# Designing a nanobody against a Psychrobacter glutaredoxin

The target is a glutaredoxin family protein from Psychrobacter.

Target sequence: MHNDNSIKTLRNRVVAARPDLGNIENIDQWWLLGTTGCHLCDVATQLLTQFQAVQPITYQYVDIADFDESLMMEFATSIPVLLTKTQRLDYPFSVMDLQQLLAS

Starting nanobody, numbered sequentially rather than by an antibody scheme: QVQLVETGGGLVQPGGSLKLSCAASGSISDFNFMGWYRQAPGKQRELVATMRKDGKIYSEDSVKGRFTISRDNAKNTVYLQMNSLKPEDTAVYYCNAIRYDYLREVYWGQGTQVTVSS

In silico complex, binder last:
Amino acid sequence: MHNDNSIKTLRNRVVAARPDLGNIENIDQWWLLGTTGCHLCDVATQLLTQFQAVQPITYQYVDIADFDESLMMEFATSIPVLLTKTQRLDYPFSVMDLQQLLAS
Amino acid sequence: QVQLVETGGGLVQPGGSLKLSCAASGSISDFNFMGWYRQAPGKQRELVATMRKDGKIYSEDSVKGRFTISRDNAKNTVYLQMNSLKPEDTAVYYCNAIRYDYLREVYWGQGTQVTVSS
């Protein structure tokens, strides 16, 4: 509950760097933060694509290289990171973790 | 597992220069990011400069024009050239390396003290 404000602040920082993510089509999606050359980010993408096939979520890949240096490096030690409207989930995460995220 | 060892810290007068070295125990060519952070007493650790695998450099505004990051892949070493040093640069400087292979691998060195004072 109290962490909602910190996630909202973090999402606002992301939108400041990627204004298109603030659009109505994108603001309610799950955002998978990653970067090019990140094999683990490819693994997380495959998991989300499989989850999306059986659960009612949409997600968008967000390259942290699009951020300013400070924000990019804040995530660089944590990606892949799944960011929703209210929650942050750092890889590793499982299907069960994604189900819990969806139910919240 | 990769070990990172920093050297080159010390005491220097304002306006002076230091060159930090970070020697890795293995190849550095496959790290996605390799660079430097610093932590002053009572403050959070902050980015100083980092280099992406393709050679693109990222650095904080407060050090741009004064600090230069570079690497020597043959020596498995990353450098931080620090010029025009100020008392506010006083901190422990940490080498950091990040690789996104099968696991997210984040390595930190032990740190080297840089003290800028008259």

All structures and mutation effects here are computed predictions, not measurements.

## 1. R to K at position 104

The complex with this variant is likely looser than with the starting design, our initial template. In the binder's CDR3 loop, R104 hydrogen-bonds to the backbone of target T77, S78, I79 and Y91. With lysine, the binder cannot be placed reliably. The charge is unchanged, so arginine's broad, bond-donating head probably matters.

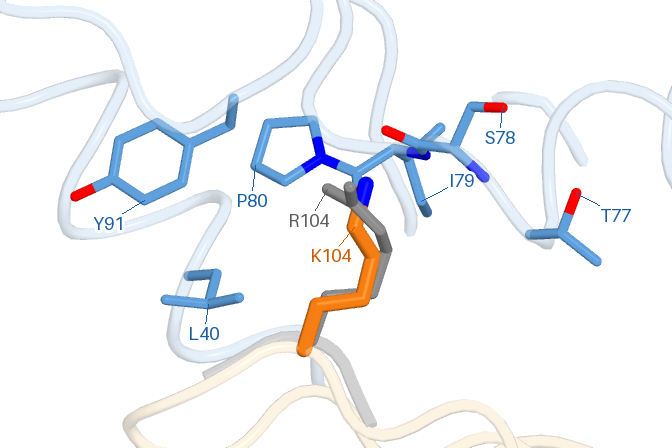
R to K at position 104, with the old side chain gray, the new one orange and target residues, including T77, S78, I79 and Y91, blue. These views use one predicted model apiece and draw its polar contacts as dashes; a bond that most other predictions lack is treated as absent in the text.

## 2. Y to N at position 100

Here's the takeaway: predicted binding deteriorates sharply. Binder Y100, also in CDR3, rests against target C38, A76 and I79, and hydrogen-bonds to the backbones of A76 and H39. Asparagine leaves no dependable arrangement, perhaps because it cannot match the ring's reach.

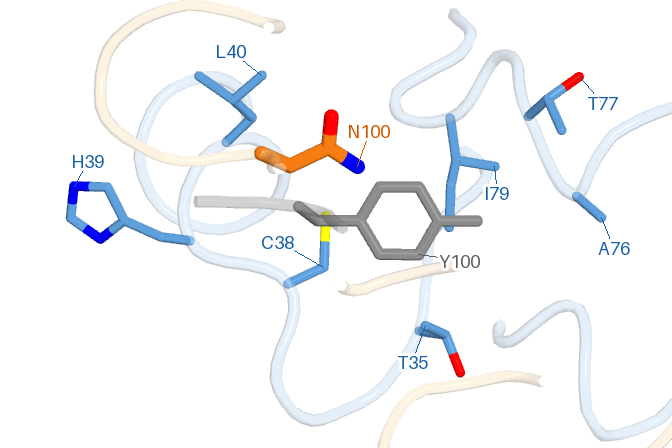
Y to N at position 100, near target C38, H39, A76 and I79.

## 3. Y to F at position 100

Compared with the template, this mutation produces much looser predicted binding, and the docking becomes uncertain. Phenylalanine keeps the ring but lacks the hydroxyl, which suggests that tyrosine's bond to the backbone of target A76 is valuable.

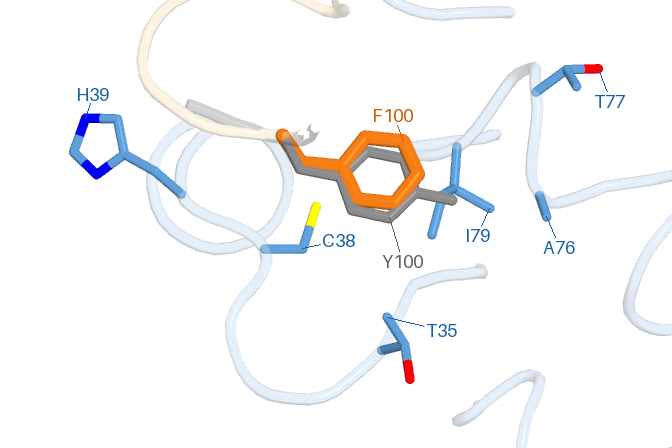
Y to F at position 100, near target C38, A76 and I79.

## 4. I to V at position 98, D to K at position 101

These changes seem to hurt predicted binding. In CDR3, I98 lies against target A76 and T77, while D101 only grazes target H39 and L40. The variant has no trustworthy placement, and either the shorter side chain or the reversed charge could be responsible.

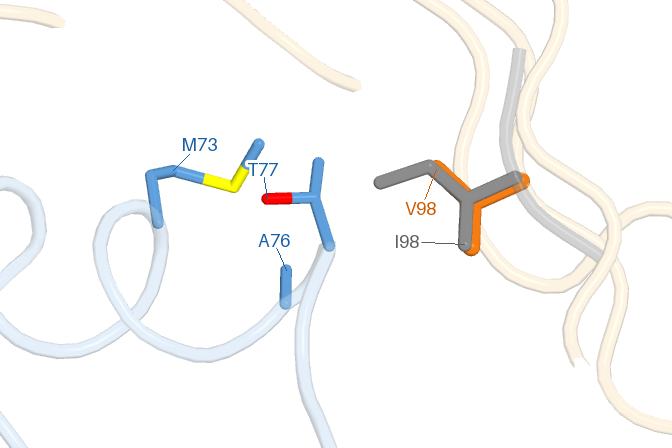
I to V at position 98, beside target M73, A76 and T77.

## 5. S to L at position 59, L to R at position 103

These mutations spare predicted affinity, and the template stays. Before and after, binder position 59 in CDR2 skims target E69, and position 103 in CDR3 skims target L40. Binder R104 adds contact with target T77, to no evident benefit. Such marginal positions may have room for different chemistry.

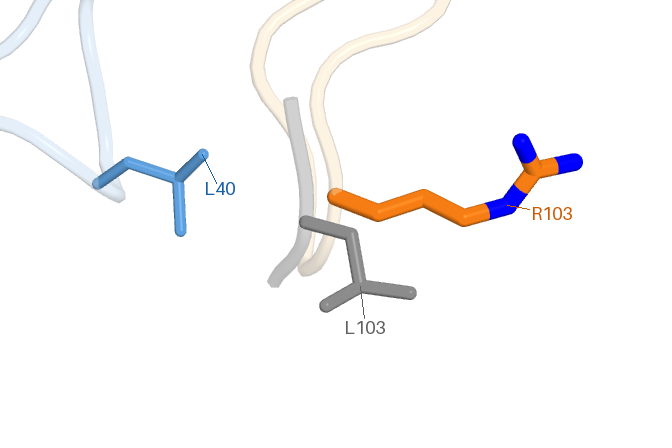
L to R at position 103, beside target L40.

## 6. R to H at position 52, I to P at position 98

This variant is predicted to be a much weaker binder than the template, with no clear binding mode. R52 in CDR2 only brushes target A65 beforehand, while binder I98 meets target A76 and T77. Proline could distort the base of CDR3, though losing arginine may also count.

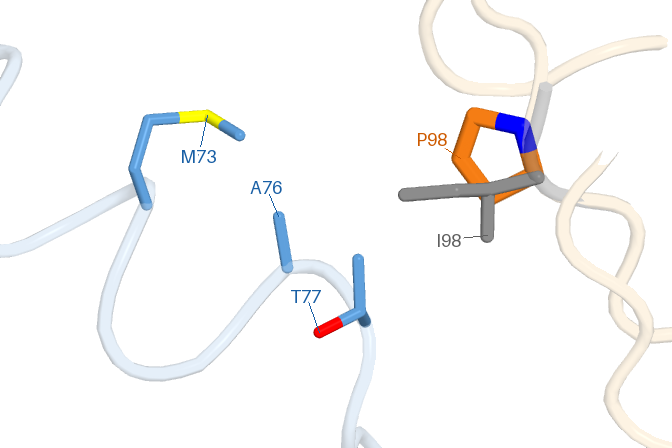
I to P at position 98, beside target M73, A76 and T77.

## 7. Y to W at position 58, Y to K at position 102

The complex bearing these mutations is likely tighter than with the template, and both carry forward. In CDR2, W58 keeps tyrosine's contacts with target E69 and M72 and also reaches A65. In CDR3, K102 grazes target L40, where tyrosine also grazed H39.

Elsewhere, binder F33 and R52 engage target T35, and binder Y100 meets target L40. A larger ring covering more helical surface is a plausible explanation, but neither mutation is tested alone.

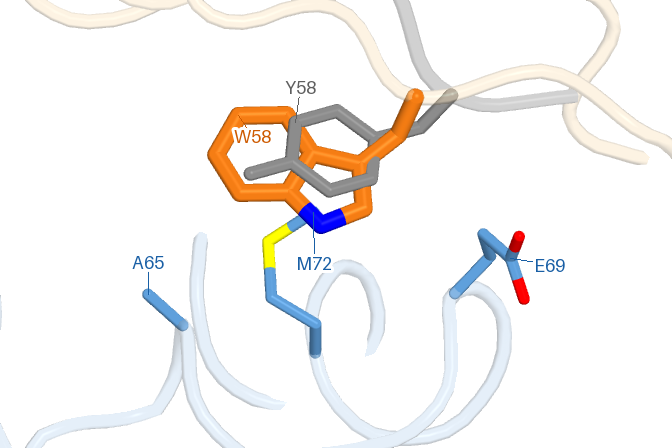
Y to W at position 58, with target A65, E69 and M72.

## 8. N to D at position 32, Y to W at position 100, K to Y at position 102

The takeaway here is that predicted binding deteriorates. In CDR1, D32 loses asparagine's hydrogen bond to the backbone of target G37. Binder W100 keeps the bond to target A76 and reaches T35 and I64, while the restored Y102 remains peripheral. Binder R52 trades target T35 for E69 and M72, and binder Y37 leaves target M73. No single cause stands out.

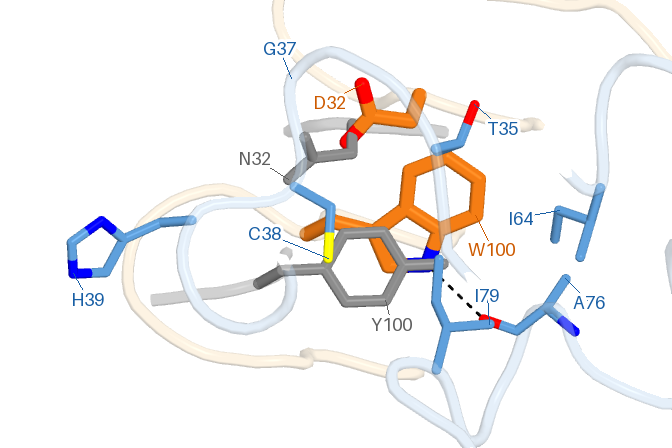
Y to W at position 100 and N to D at position 32, with target G37, C38, A76 and I79.

## 9. R to L at position 52, Y to W at position 100, V to L at position 106

Against the template, this set produces far looser predicted binding, without a reliable complex to inspect. Leucine cannot reproduce binder R52's hydrogen bond to target T35. The bulkier CDR3 residues may also fit poorly, at position 100 near target C38 and I79, and at 106 near target T77.

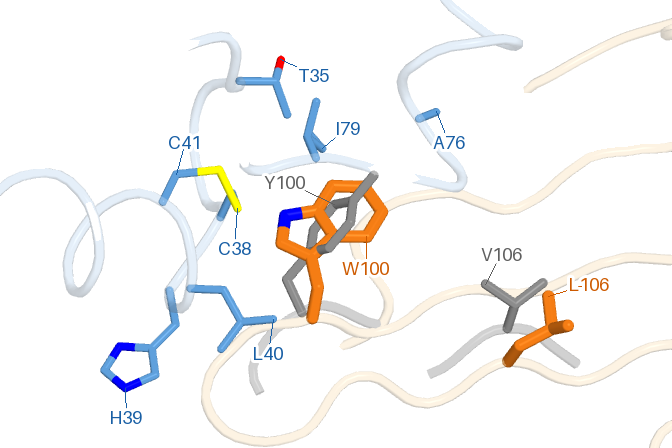
Y to W at position 100 and V to L at position 106, overlaid on the template's pose near target C38, A76 and I79.

## 10. T to D at position 50, L to W at position 103, R to K at position 104

These changes seem to hurt predicted binding badly. In CDR2, T50 sits against target M73, whereas D50 lands near target E69, where like charges probably repel. Binder K104 keeps arginine's bond to the target backbone at S78 but loses those at T77 and Y91. Position 103 still only skims target L40, and the whole binder shifts.

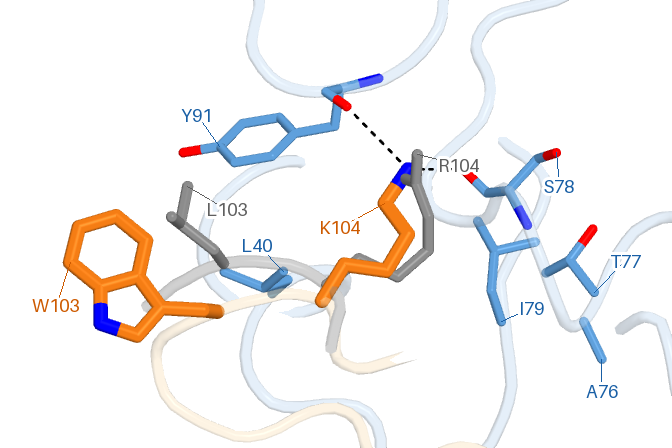
R to K at position 104 and L to W at position 103, with target L40, T77, S78 and Y91.

## 11. Y to S at position 100, D to E at position 101, R to D at position 104

These mutations severely compromise predicted affinity and leave the docking unresolved. Serine lacks the ring that meets target C38, L40 and I79, and aspartate cannot donate arginine's hydrogen bonds to the target backbone. Those losses probably outweigh the conservative swap at peripheral position 101.

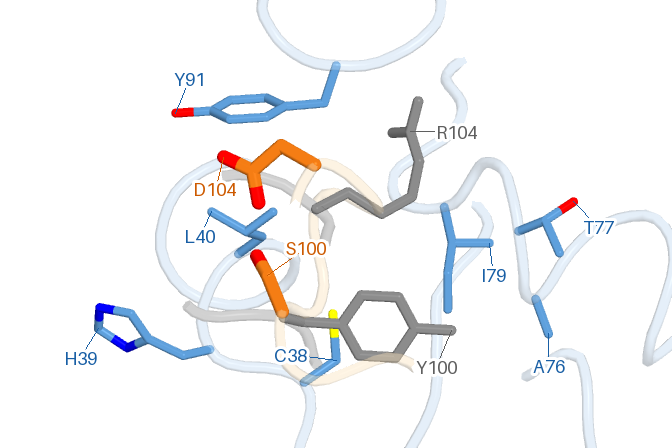
R to D at position 104 and Y to S at position 100, overlaid on the template's pose near target C38, T77, I79 and Y91.

## 12. S to G at position 59, Y to G at position 100, D to N at position 101

This variant is predicted to be a weaker binder than the template. G100 gives up tyrosine's side-chain contacts, though its backbone bonds to that of target L40. The backbone of binder G59 bonds to target E69, and N101 stays marginal.

Binder K53 replaces N32 in bonding to target G37, and binder K64 loses its salt bridge to target E69. The new bonds may explain why this variant still docks without tyrosine.

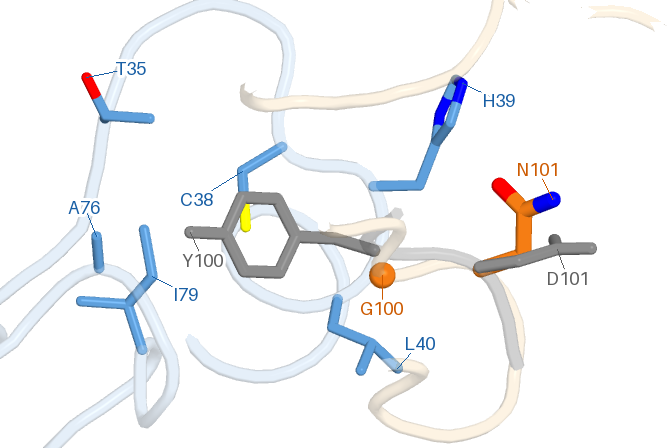
Y to G at position 100 and D to N at position 101, with target C38, H39, L40 and A76.

## 13. R to Q at position 52, D to Q at position 101, L to P at position 103

This complex is likely far looser than the template's, and its geometry is uncertain. Glutamine is shorter than binder R52 and may miss target T35. Binder positions 101 and 103 have only glancing contact around target L40, but proline could bend the loop next to binder R104.

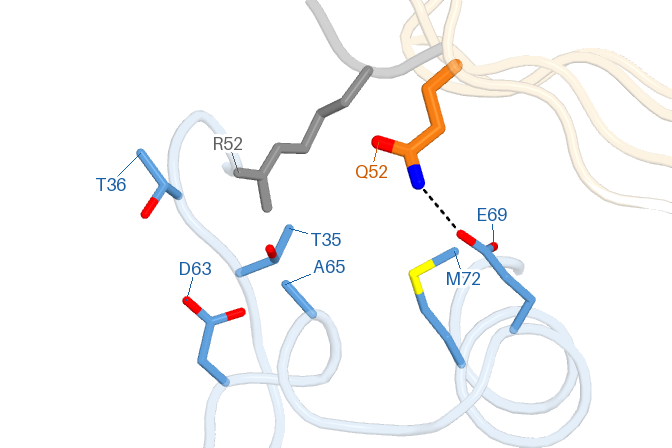
R to Q at position 52, near target T35, A65, E69 and M72.

## 14. F to Y at position 33, R to G at position 52

Here's the takeaway for this pair: predicted binding deteriorates steeply. F33 in CDR1 nestles against target T35, M72 and A76, a largely nonpolar patch where an added hydroxyl may be unwelcome. Glycine removes the side chain that bonds to target T35. No credible complex emerges to separate these explanations.

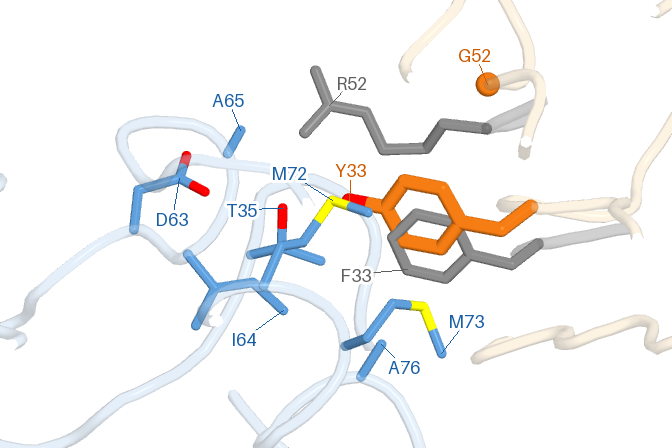
F to Y at position 33 and R to G at position 52, near target T35, M72, M73 and A76.

## 15. R to Y at position 52, L to W at position 103

Relative to the template, these mutations produce much looser predicted binding and no settled placement. Binder L103 hardly meets target L40 and accepted arginine in variant 5. That makes replacing R52, the partner of target T35, the likelier cause, although tryptophan may contribute.

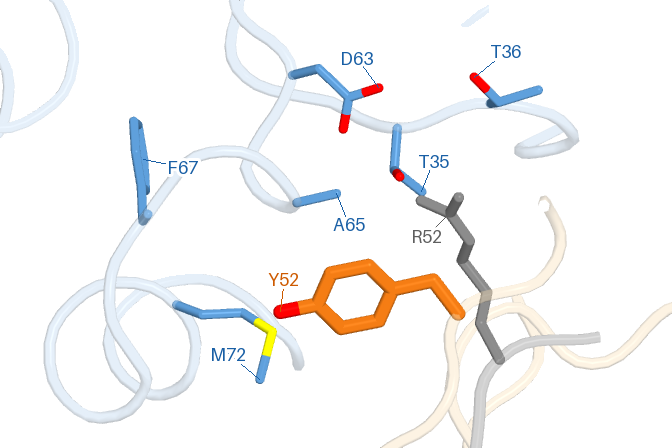
R to Y at position 52, near target T35, A65, F67 and M72.

## 16. T to I at position 50, D to W at position 101

These changes seem to do little to predicted binding, so neither is kept. Binder I50, branched like threonine, preserves the contact with target M73. Binder W101 leans on target H39, which aspartate only grazed, and binder Y100 regains its backbone bond to H39. The extra contacts bring no clear gain.

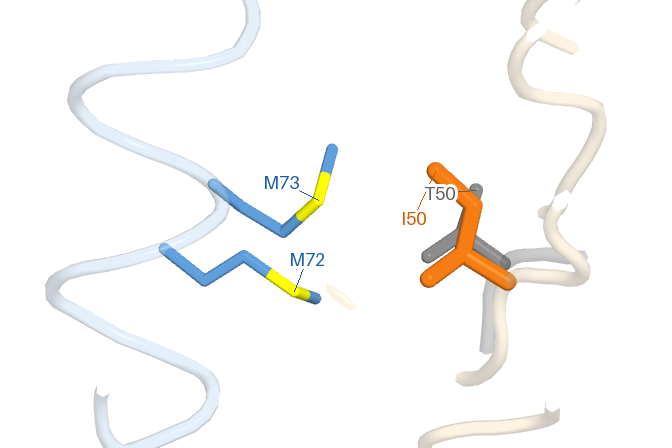
T to I at position 50, beside target M72 and M73.

## 17. K to R at position 56

This mutation boosts predicted affinity and joins the template. In CDR2, K56 has no lasting target contact, and R56 only brushes target E69. The larger change is at binder R52, which gains a salt bridge to target E69, a bond to the A65 backbone and contact with M72.

Meanwhile, binder N32, F33 and Y37 lose contacts with target G37, T35 and M73, respectively. The benefit may therefore be indirect, coming from a better seated R52.

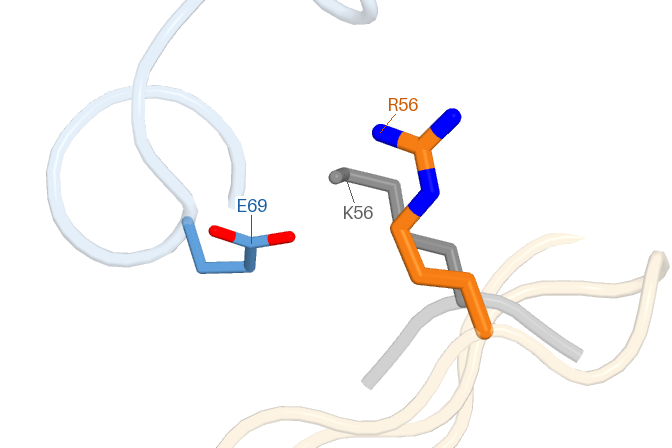
K to R at position 56 beside target E69, with the old binder overlaid on the new pose.

## 18. D to S at position 30, F to I at position 33, M to L at position 34

This CDR1 variant is predicted to be a stronger binder than the template, and its mutations are kept. I33 retains phenylalanine's nonpolar contacts with target M72 and M73 but lets go of A76. Positions 30 and 34 have no stable target contact before or after. Binder R52 adds a bond to the backbone of target F67, perhaps helped by a reshaped CDR1, but no one mutation can take the credit.

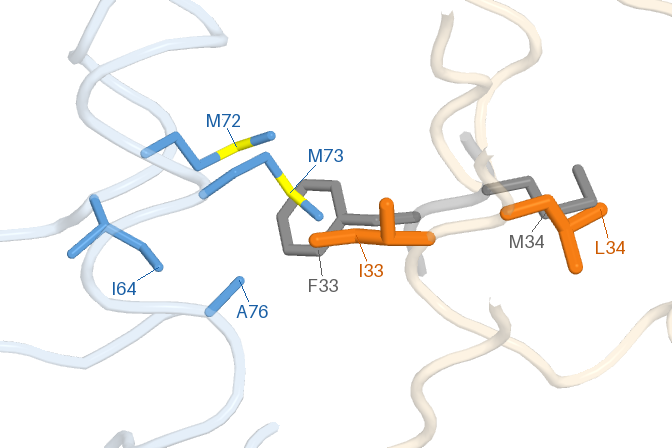
F to I at position 33 and M to L at position 34, with target M72, M73 and A76.

## The resulting design

Variant 18 is the best overall, with a confidently modelled interface and far better predicted binding than the start. Its new residues are S30, I33, L34, R56, W58 and K102.

Final sequence: QVQLVETGGGLVQPGGSLKLSCAASGSISSFNILGWYRQAPGKQRELVATMRKDGRIWSEDSVKGRFTISRDNAKNTVYLQMNSLKPEDTAVYYCNAIRYDKLREVYWGQGTQVTVSS

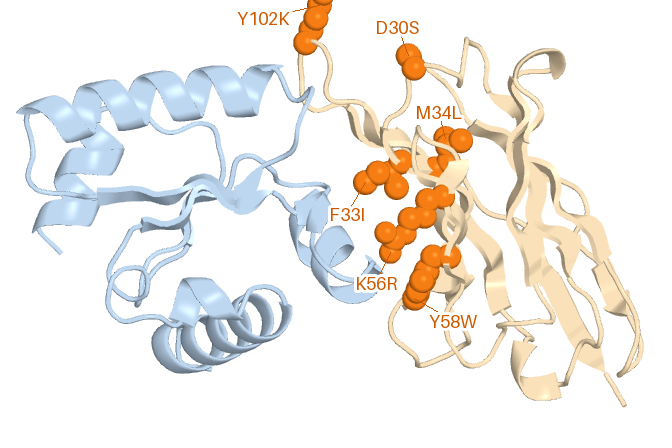
The final complex, with the target pale blue, the binder pale orange and side chains that differ from the start as orange spheres.

## What this target wants from a binder

The predictions favor a CDR3 that hydrogen-bonds to the target's backbone. That means arginine at binder position 104, facing target T77 to I79, and tyrosine at 100, lying against target C38 and I79 and bonding to A76. Even lysine at 104 or phenylalanine at 100 falls short.

Around target E69, they favor binder R52 and R56, both forming salt bridges in the final model, alongside the broad ring of W58. Every variant replacing R52 fares far worse, though each carries other mutations too. Target M72, M73, A76 and T77 suit compact, mostly nonpolar side chains: binder I33, L47, T50 (or isoleucine), I98 and V106.

Variants with combined mutations argue, less directly, against an acid at binder position 50 and proline in CDR3. Binder positions 59, 101 and 103 tolerate some large changes, but show no clear predicted gain from them.